A tryptophan juts from a helix of bacterial tRNA-specific adenosine deaminase, offering a binder both a broad ring to lean on and a hydrogen bond donor. Around it lie leucines, a scattering of charged side chains and a loop near the start of the chain. Our binder, a 63-residue miniprotein, lays two helices across this surface.

The target sequence: MSFPWSISPQSDDERFMLEALKEAWKAFKADEVPVGAVLVKDNHIIARGYNQVEMLKDATAHAEMLCLTAGESALENWRLSNTTLYCTIEPCSMCAGAMLLTRISTLVWGAPDLRHGANGSWVDLFEPVHPTHSIQIRKGVLEGPCAEILKDFFQMQRDKKSSKQKGRTNGNEFPLE

The starting binder: NREIRETIQEIDDLAAALDVLINQWRATESKEKRARIKAKFFPLAQQFIEALHRLQQLLKAAN

Every effect described here rests on how a structure prediction rates the interface, so structures and outcomes alike are computed rather than measured. Each round mutates the best design so far and is compared with it.

The first round changes binder Gln56 to Met. On the binder's second helix, the glutamine rests against target Glu148 and makes a backbone hydrogen bond to target Asp152. The mutation is predicted to diminish binding greatly, and it is dropped. The variant cannot be placed reliably on the target, so there are no new contacts to explain why.

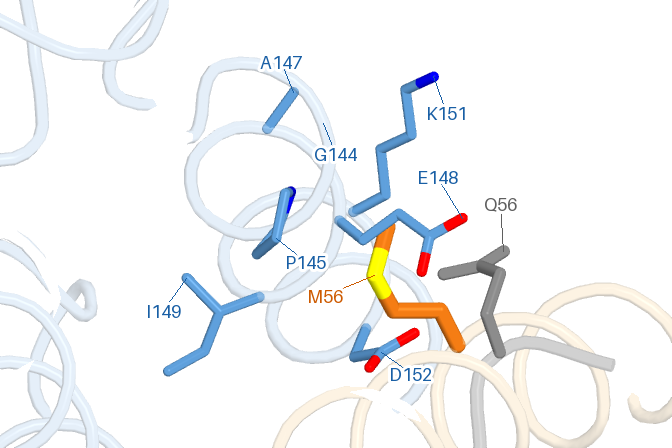
Binder Gln56 to Met, overlaid on the earlier pose near target Glu148 and Asp152, with the old side chain gray, the new one orange and target residues blue. Each close-up shows one of several predicted models, with close polar atoms joined by dashes; the text counts only contacts that most of the models share.

Next comes Ile11 to Phe on the binder's first helix, where the isoleucine touches that prominent tryptophan, target Trp25. This variant is predicted to bind far more weakly, and Ile11 stays. Its position on the target is uncertain, though a rigid phenyl ring may simply be too bulky beside the tryptophan.

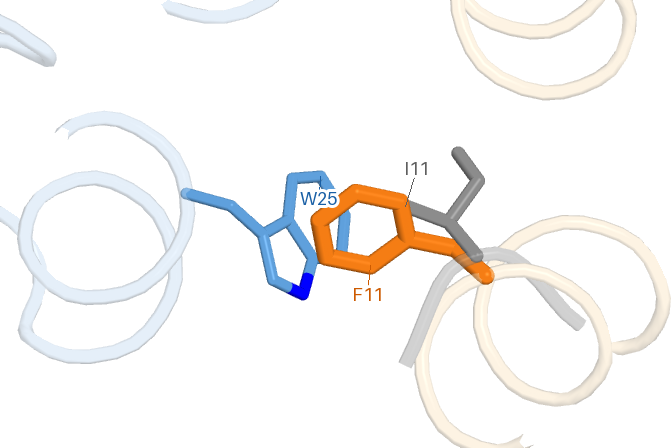
Binder Ile11 to Phe beside target Trp25, overlaid on the earlier pose.

Round three changes binder Gln56 to Leu, again replacing the residue that meets target Glu148 and Asp152. Predicted binding is much weaker, so the starting design stands. No trustworthy arrangement of the complex emerges, and the cause remains open.

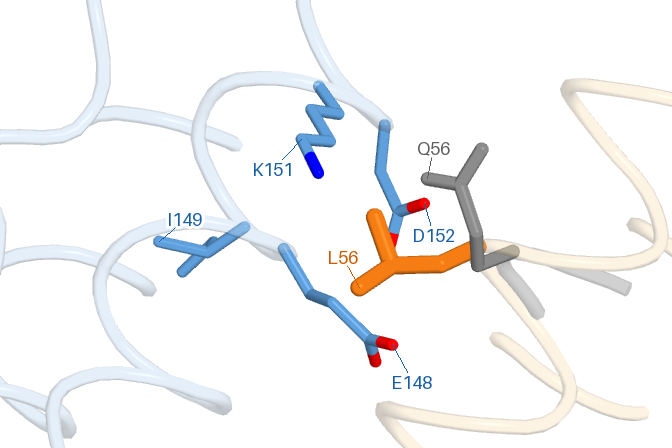
Binder Gln56 to Leu near target Glu148, Ile149 and Asp152, overlaid on the earlier pose.

Binder Phe41 lies against target Leu18, and round four tries Phe41 to Tyr. The mutation is predicted to boost binding and is carried forward. The ring keeps its contact with the leucine, while the tyrosine adds a hydrogen bond to target Glu19. It probably suits a spot where greasy surface borders a charged group, since it has something to offer each.

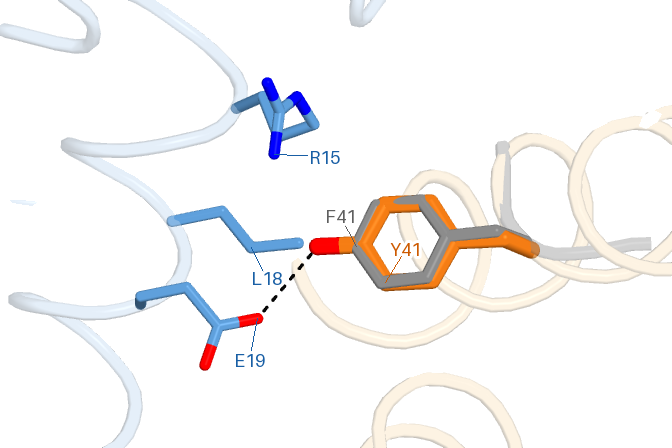
Binder Phe41 to Tyr among target Arg15, Leu18 and Glu19.

Round five pairs two binder mutations, Gln46 to Leu and Leu52 to Phe. The glutamine hydrogen bonds to the target's backbone at Trp5 and Ile7 and touches Ser6 between them; the leucine nestles among target Leu21, Trp25 and Ile149. Together they are predicted to diminish binding sharply, and neither is kept. Without a dependable structure, lost hydrogen bonds and crowding by the larger ring are both plausible.

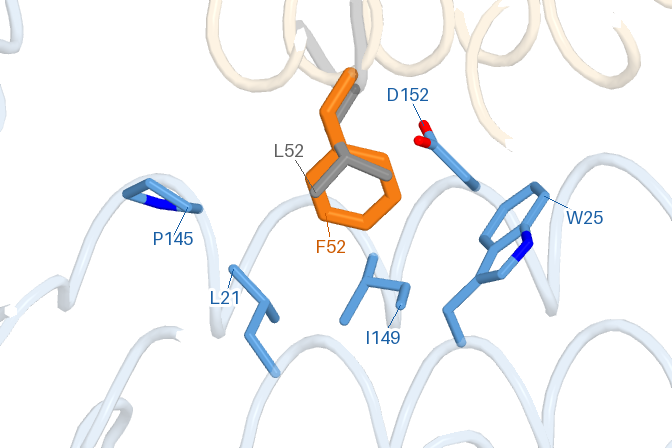
Binder Leu52 to Phe near target Leu21, Trp25 and Ile149, overlaid on the earlier pose.

Another binder pair follows, Ile49 to Tyr and His53 to Tyr. The isoleucine contacts target Phe3, Ile7 and Pro145, while the histidine touches target Phe3 and Trp5 and hydrogen bonds to target Glu148. The double mutant is predicted to bind much more weakly and is set aside. How it would sit is unclear. Two tyrosines a helical turn apart may be more than this patch can hold.

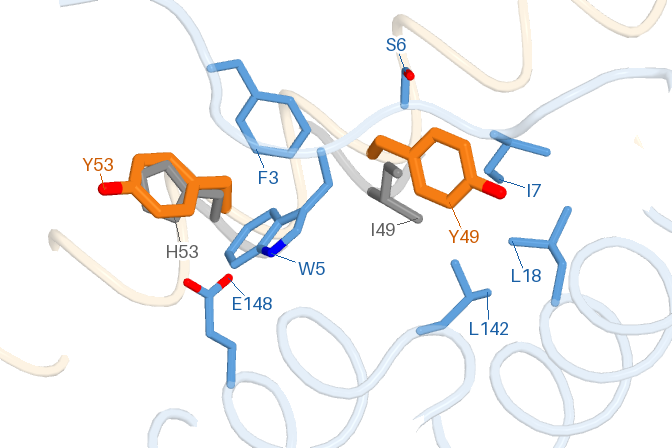
Binder Ile49 to Tyr and His53 to Tyr near target Phe3, Trp5, Ile7 and Glu148, overlaid on the earlier pose.

Round seven changes Arg26 to Gln on the binder's first helix, where the arginine sits close to target Arg48. This design is predicted to bind far more tightly and becomes the best design so far. Gln26 settles against target His44 and Ile45, with hydrogen bonds involving backbone atoms to both. Elsewhere, the binder's own Trp25 reaches target Arg15, although binder Tyr41 leaves target Leu18. The likely benefit is twofold: repulsion between positive charges disappears, and a neutral amide can pair with the backbone of a target strand.

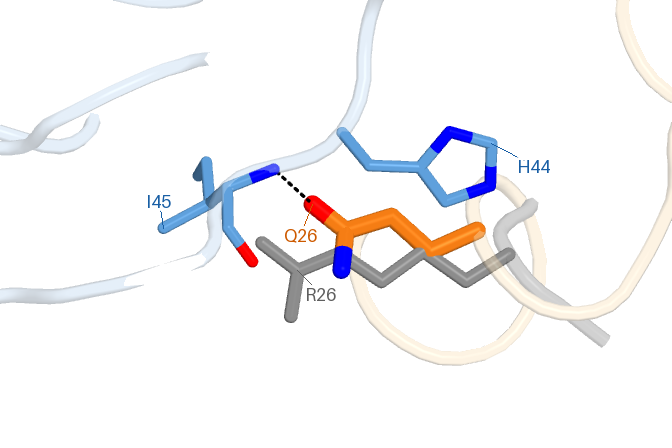
Binder Arg26 to Gln beside target His44 and Ile45, with the old binder overlaid on the new pose.

On this background, round eight tries binder Gln56 to Met, with the glutamine again lying against target Glu148 and Asp152. The mutation is now predicted to boost binding, and it is kept. Methionine retains both neighbors and reaches target Phe28, as does binder Leu59, while binder Lys60 forms a salt bridge with target Asp152. A flexible, nonpolar chain plausibly suits that aromatic ring. The reversal from round one suggests that the benefit depends on Tyr41, Gln26 or both, perhaps because they steady the complex.

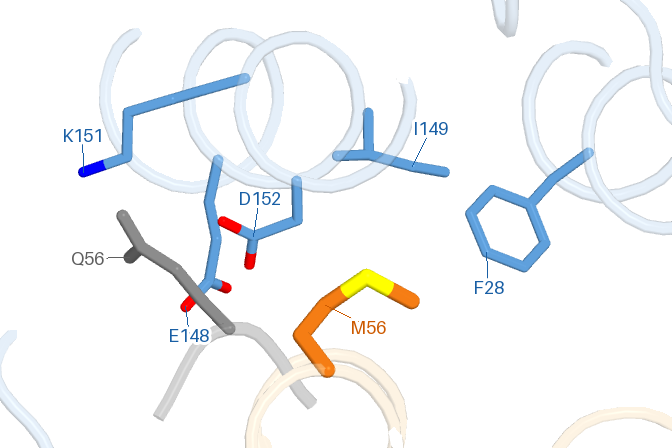
Binder Gln56 to Met among target Phe28, Glu148 and Asp152.

Round nine takes binder His53 to Tyr on its own. The histidine still sits against target Phe3 and Trp5 and hydrogen bonds to target Glu148. The variant is predicted to bind more weakly, so His53 remains. Tyrosine touches target Phe3, Pro4 and Trp5 but loses the glutamate entirely. Histidine seems to earn its place by serving aromatic and acidic neighbors at once.

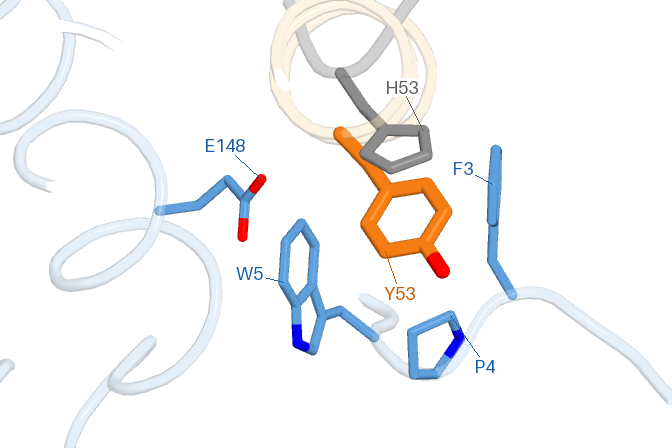
Binder His53 to Tyr with target Phe3, Pro4, Trp5 and Glu148.

Back on the binder's first helix, Ile8 to Ala shortens a side chain that touches target Trp25. Predicted binding is essentially unchanged, and the best design so far keeps Ile8. Alanine still reaches the tryptophan, which suggests that the isoleucine's extra carbons contribute little.

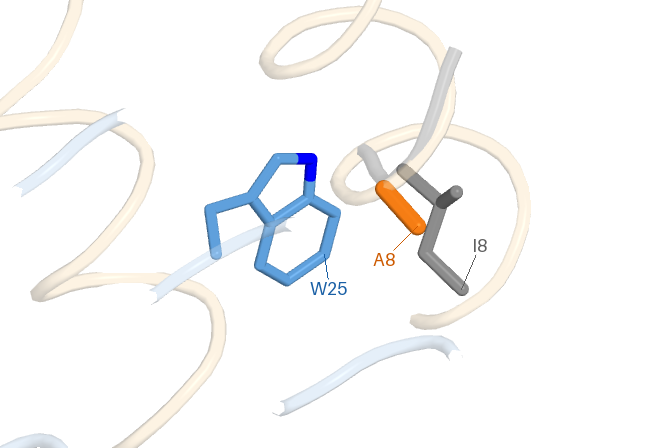
Binder Ile8 to Ala beside target Trp25.

Round eleven combines binder Ile11 to Leu and Gln46 to His. The isoleucine leans on target Trp25; the glutamine touches target Ser6 and Ile7 and hydrogen bonds to the loop's backbone. The pair is predicted to bind about as tightly as before and is not adopted. Leu11 keeps the tryptophan contact, whereas His46 gives up the hydrogen bonds and meets target Phe3. Binder Ile49 gains nonpolar contacts as binder Phe48 loses some, so gains and losses may cancel.

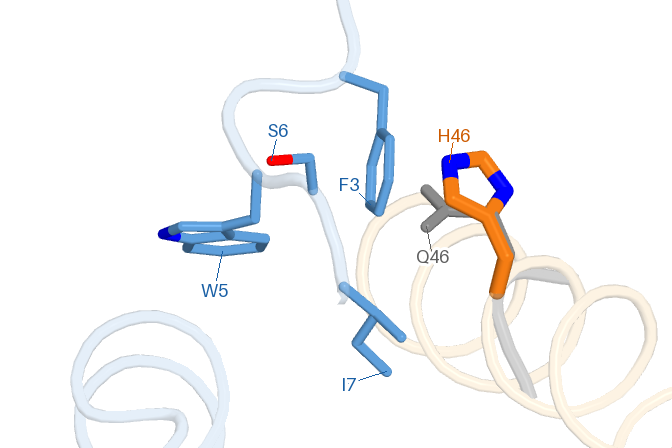
Binder Gln46 to His alongside target Phe3, Trp5, Ser6 and Ile7.

Binder Asp12 to Trp is next. The aspartate accepts a hydrogen bond from target Trp25 and forms a salt bridge with target Lys29. The mutation is predicted to diminish binding severely and is discarded. The modelled complex is too uncertain to read, but tryptophan can reproduce neither of those interactions, and its bulk may add to the trouble.

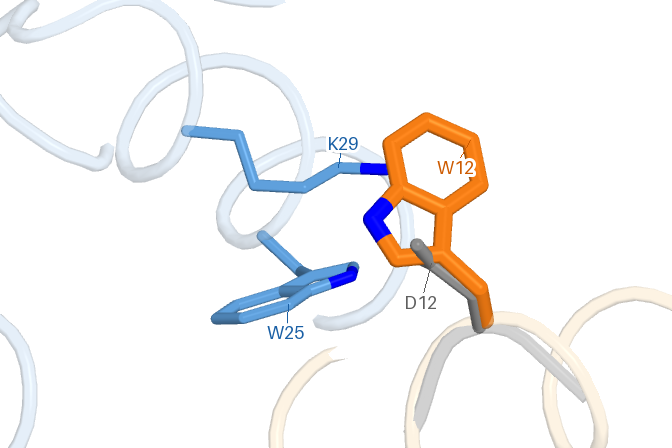
Binder Asp12 to Trp near target Trp25 and Lys29, overlaid on the earlier pose.

Round thirteen changes binder Gln46 to Tyr, replacing the amide that bonds to the backbone of target Trp5 and Ile7. Weaker binding is predicted, and the glutamine stays. Tyrosine keeps the bond to Ile7 and touches target Phe3 and Pro9, but loses the bond to Trp5. Since histidine lost both bonds in round eleven at no net cost, the explanation may lie in the larger ring disturbing its neighbors: binder Tyr41 and Phe42 each lose an interaction with target Arg15.

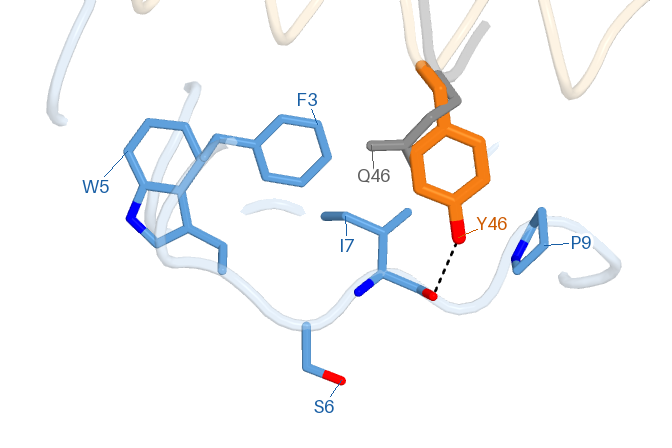
Binder Gln46 to Tyr with target Phe3, Trp5, Ile7 and Pro9.

Round fourteen tries binder Ile8 to Leu, moving the branch point of a side chain that contacts target Trp25. This variant is predicted to bind far more weakly and is not kept. Leucine touches both the tryptophan and target Met156, but the binder shifts, and distant hydrogen bonds to target His44 and Arg15 disappear. Given that alanine was tolerated, the likely problem is that leucine's shape nudges the rest of the interface out of line.

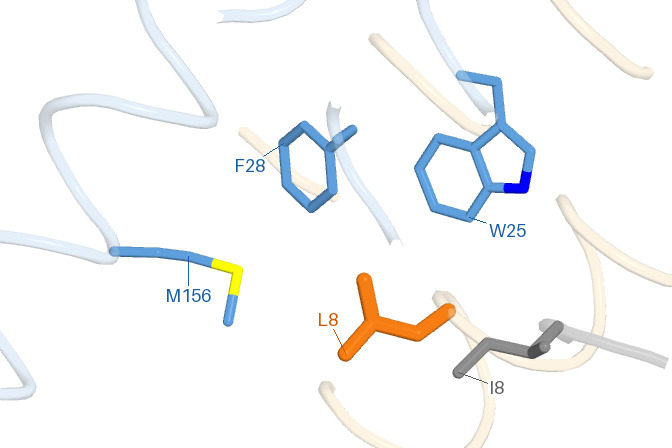
Binder Ile8 to Leu near target Trp25, Phe28 and Met156.

Binder Gln26 to Ile and Leu52 to Trp arrive together in round fifteen. The glutamine holds target His44 and Ile45, and the leucine sits among target Leu21, Trp25 and Ile149. The combination is predicted to diminish binding, so both are left behind. Trp52 spreads across target Ala24, Trp25, Phe28, Pro34 and Ile149, while Ile26 merely touches target His44. Losing the hydrogen bonds to the strand may outweigh the wider nonpolar contact, though the two mutations cannot be judged separately.

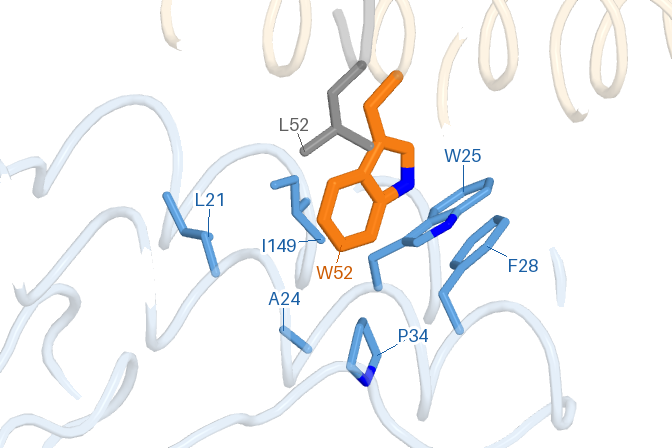
Binder Leu52 to Trp among target Leu21, Ala24, Trp25, Phe28, Pro34 and Ile149.

Round sixteen changes binder Leu55 to Val, at another position that rests on target Trp25. The prediction shows no real change in binding, and Leu55 is retained. Valine still meets the ring, so a smaller nonpolar side chain appears to be enough here.

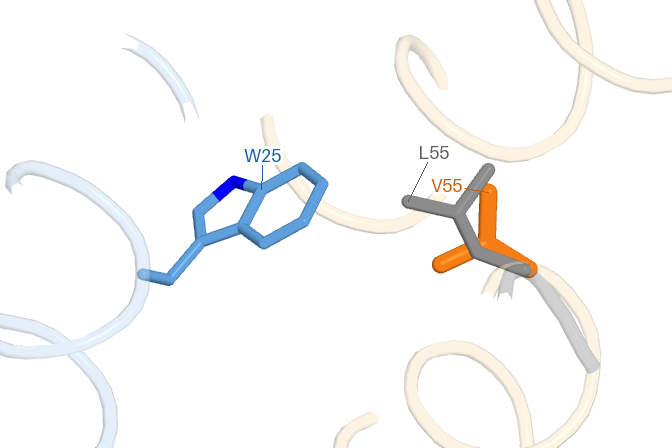
Binder Leu55 to Val beside target Trp25.

Round seventeen makes two mutations on the binder's second helix, Lys38 to Asp and Phe42 to Gln. The lysine only grazes target Pro9, and the phenylalanine covers target Ile7, Ser8, Pro9 and Arg15. The result is predicted to bind more tightly, and both mutations join the best design so far. Asp38 forms a salt bridge with target Arg15, while Gln42 touches target Ile7 and hydrogen bonds to its backbone. Well-matched polar partners seem to repay the loss of an aromatic ring, although either mutation could be responsible.

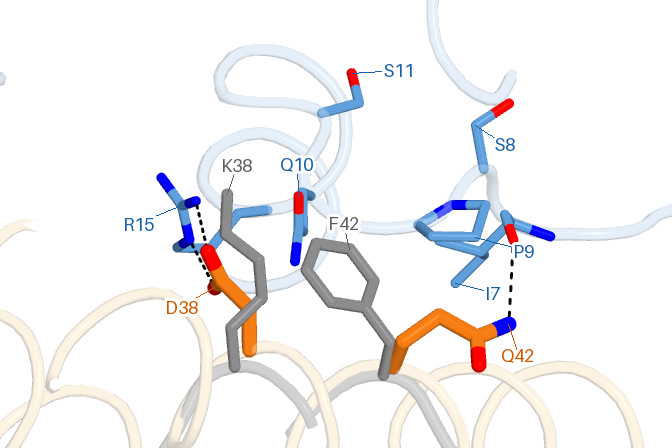
Binder Lys38 to Asp and Phe42 to Gln with target Ile7, Ser8, Pro9 and Arg15.

Binder Ile22 lies against target Arg15 and Glu19, and round eighteen tries Ile22 to Val. Predicted binding holds about level, so the isoleucine stays. Valine keeps the glutamate contact but no longer reaches the arginine, a loss that is apparently minor or offset by a new backbone hydrogen bond between binder Ala15 and target Lys22.

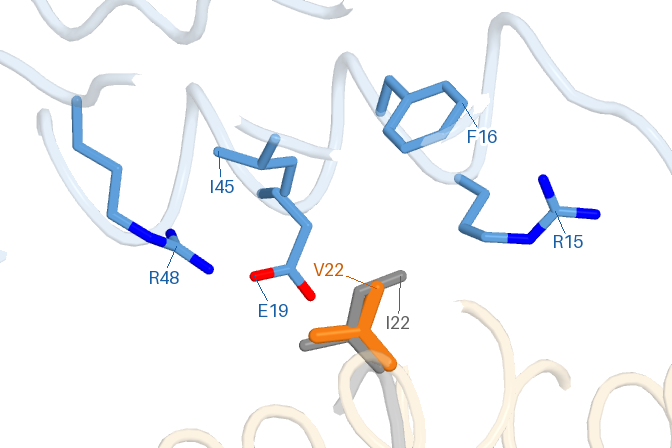
Binder Ile22 to Val near target Arg15, Phe16 and Glu19.

Round nineteen changes binder Gln57 to Phe, where the glutamine just brushes target Glu148. The variant is predicted to bind about equally well and is not carried forward. The ring finds target Met1, while binder Ile49 and His53 lose touch with target Trp5. A contact at the very tip of a chain, which is often mobile, probably offers little.

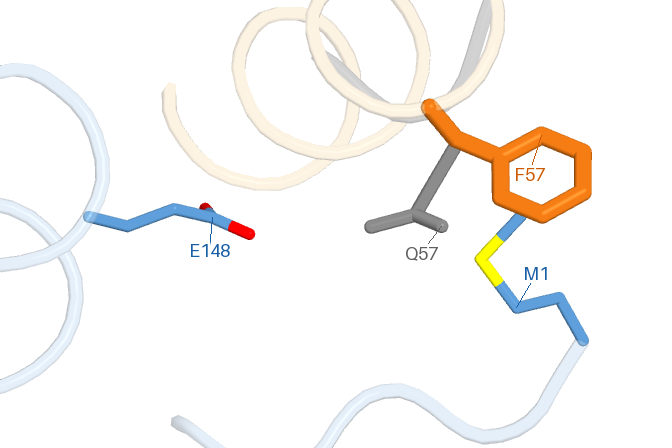
Binder Gln57 to Phe with target Met1 and Glu148.

The best design overall is the one from round seventeen. It carries Arg26 to Gln, Lys38 to Asp, Phe41 to Tyr, Phe42 to Gln and Gln56 to Met. Its interface is modelled with confidence, and it is predicted to bind far more tightly than the starting binder.

Its sequence: NREIRETIQEIDDLAAALDVLINQWQATESKEKRARIDAKYQPLAQQFIEALHRLMQLLKAAN

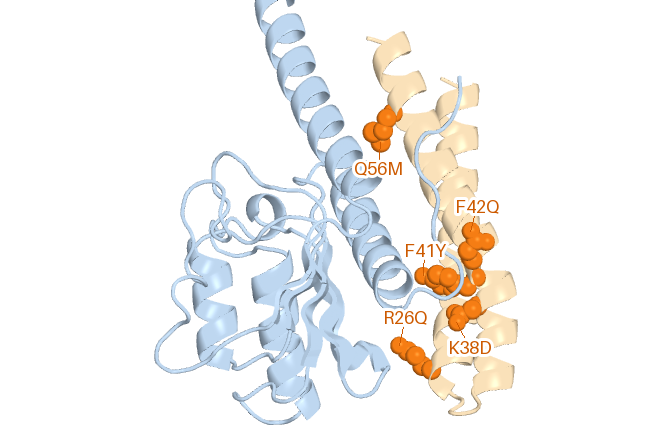
The whole final complex, with the target pale blue, the binder pale orange and the side chains that differ from the start shown as orange spheres.

So what does this target want? The predictions favor a nonpolar center with modestly sized side chains around target Trp25, supplied by binder positions 8, 11, 52 and 55. Binder Phe48 and Ile49 extend that surface over the target's leucines and toward its opening loop, and Met56 can reach target Phe28 once Gln26 and Tyr41 are present. Trimming is tolerated at binder positions 8, 22 and 55.

Around that center, the predictions favor polar groups with specific partners. On the binder's first helix, these are Asp12 for target Trp25 and Lys29, and Gln26 for the target strand at His44 and Ile45. On the second, they are Tyr41 for target Glu19, His53 for target Glu148, and the pair Asp38 and Gln42 for target Arg15 and the loop backbone. Binder Gln46 also holds that backbone, though histidine was tolerated there alongside Leu11.

They disfavor a positive charge facing target Arg48, leucine at binder position 8, and larger aromatic rings at positions that are already well engaged. Every variant with such a ring at binder position 11, 12, 49, 52 or 53 is predicted to bind more weakly, as is the one with tyrosine at 46, although 49 and 52 were changed only in pairs. On this surface, matching charges and hydrogen bonds does more for predicted binding than adding bulk.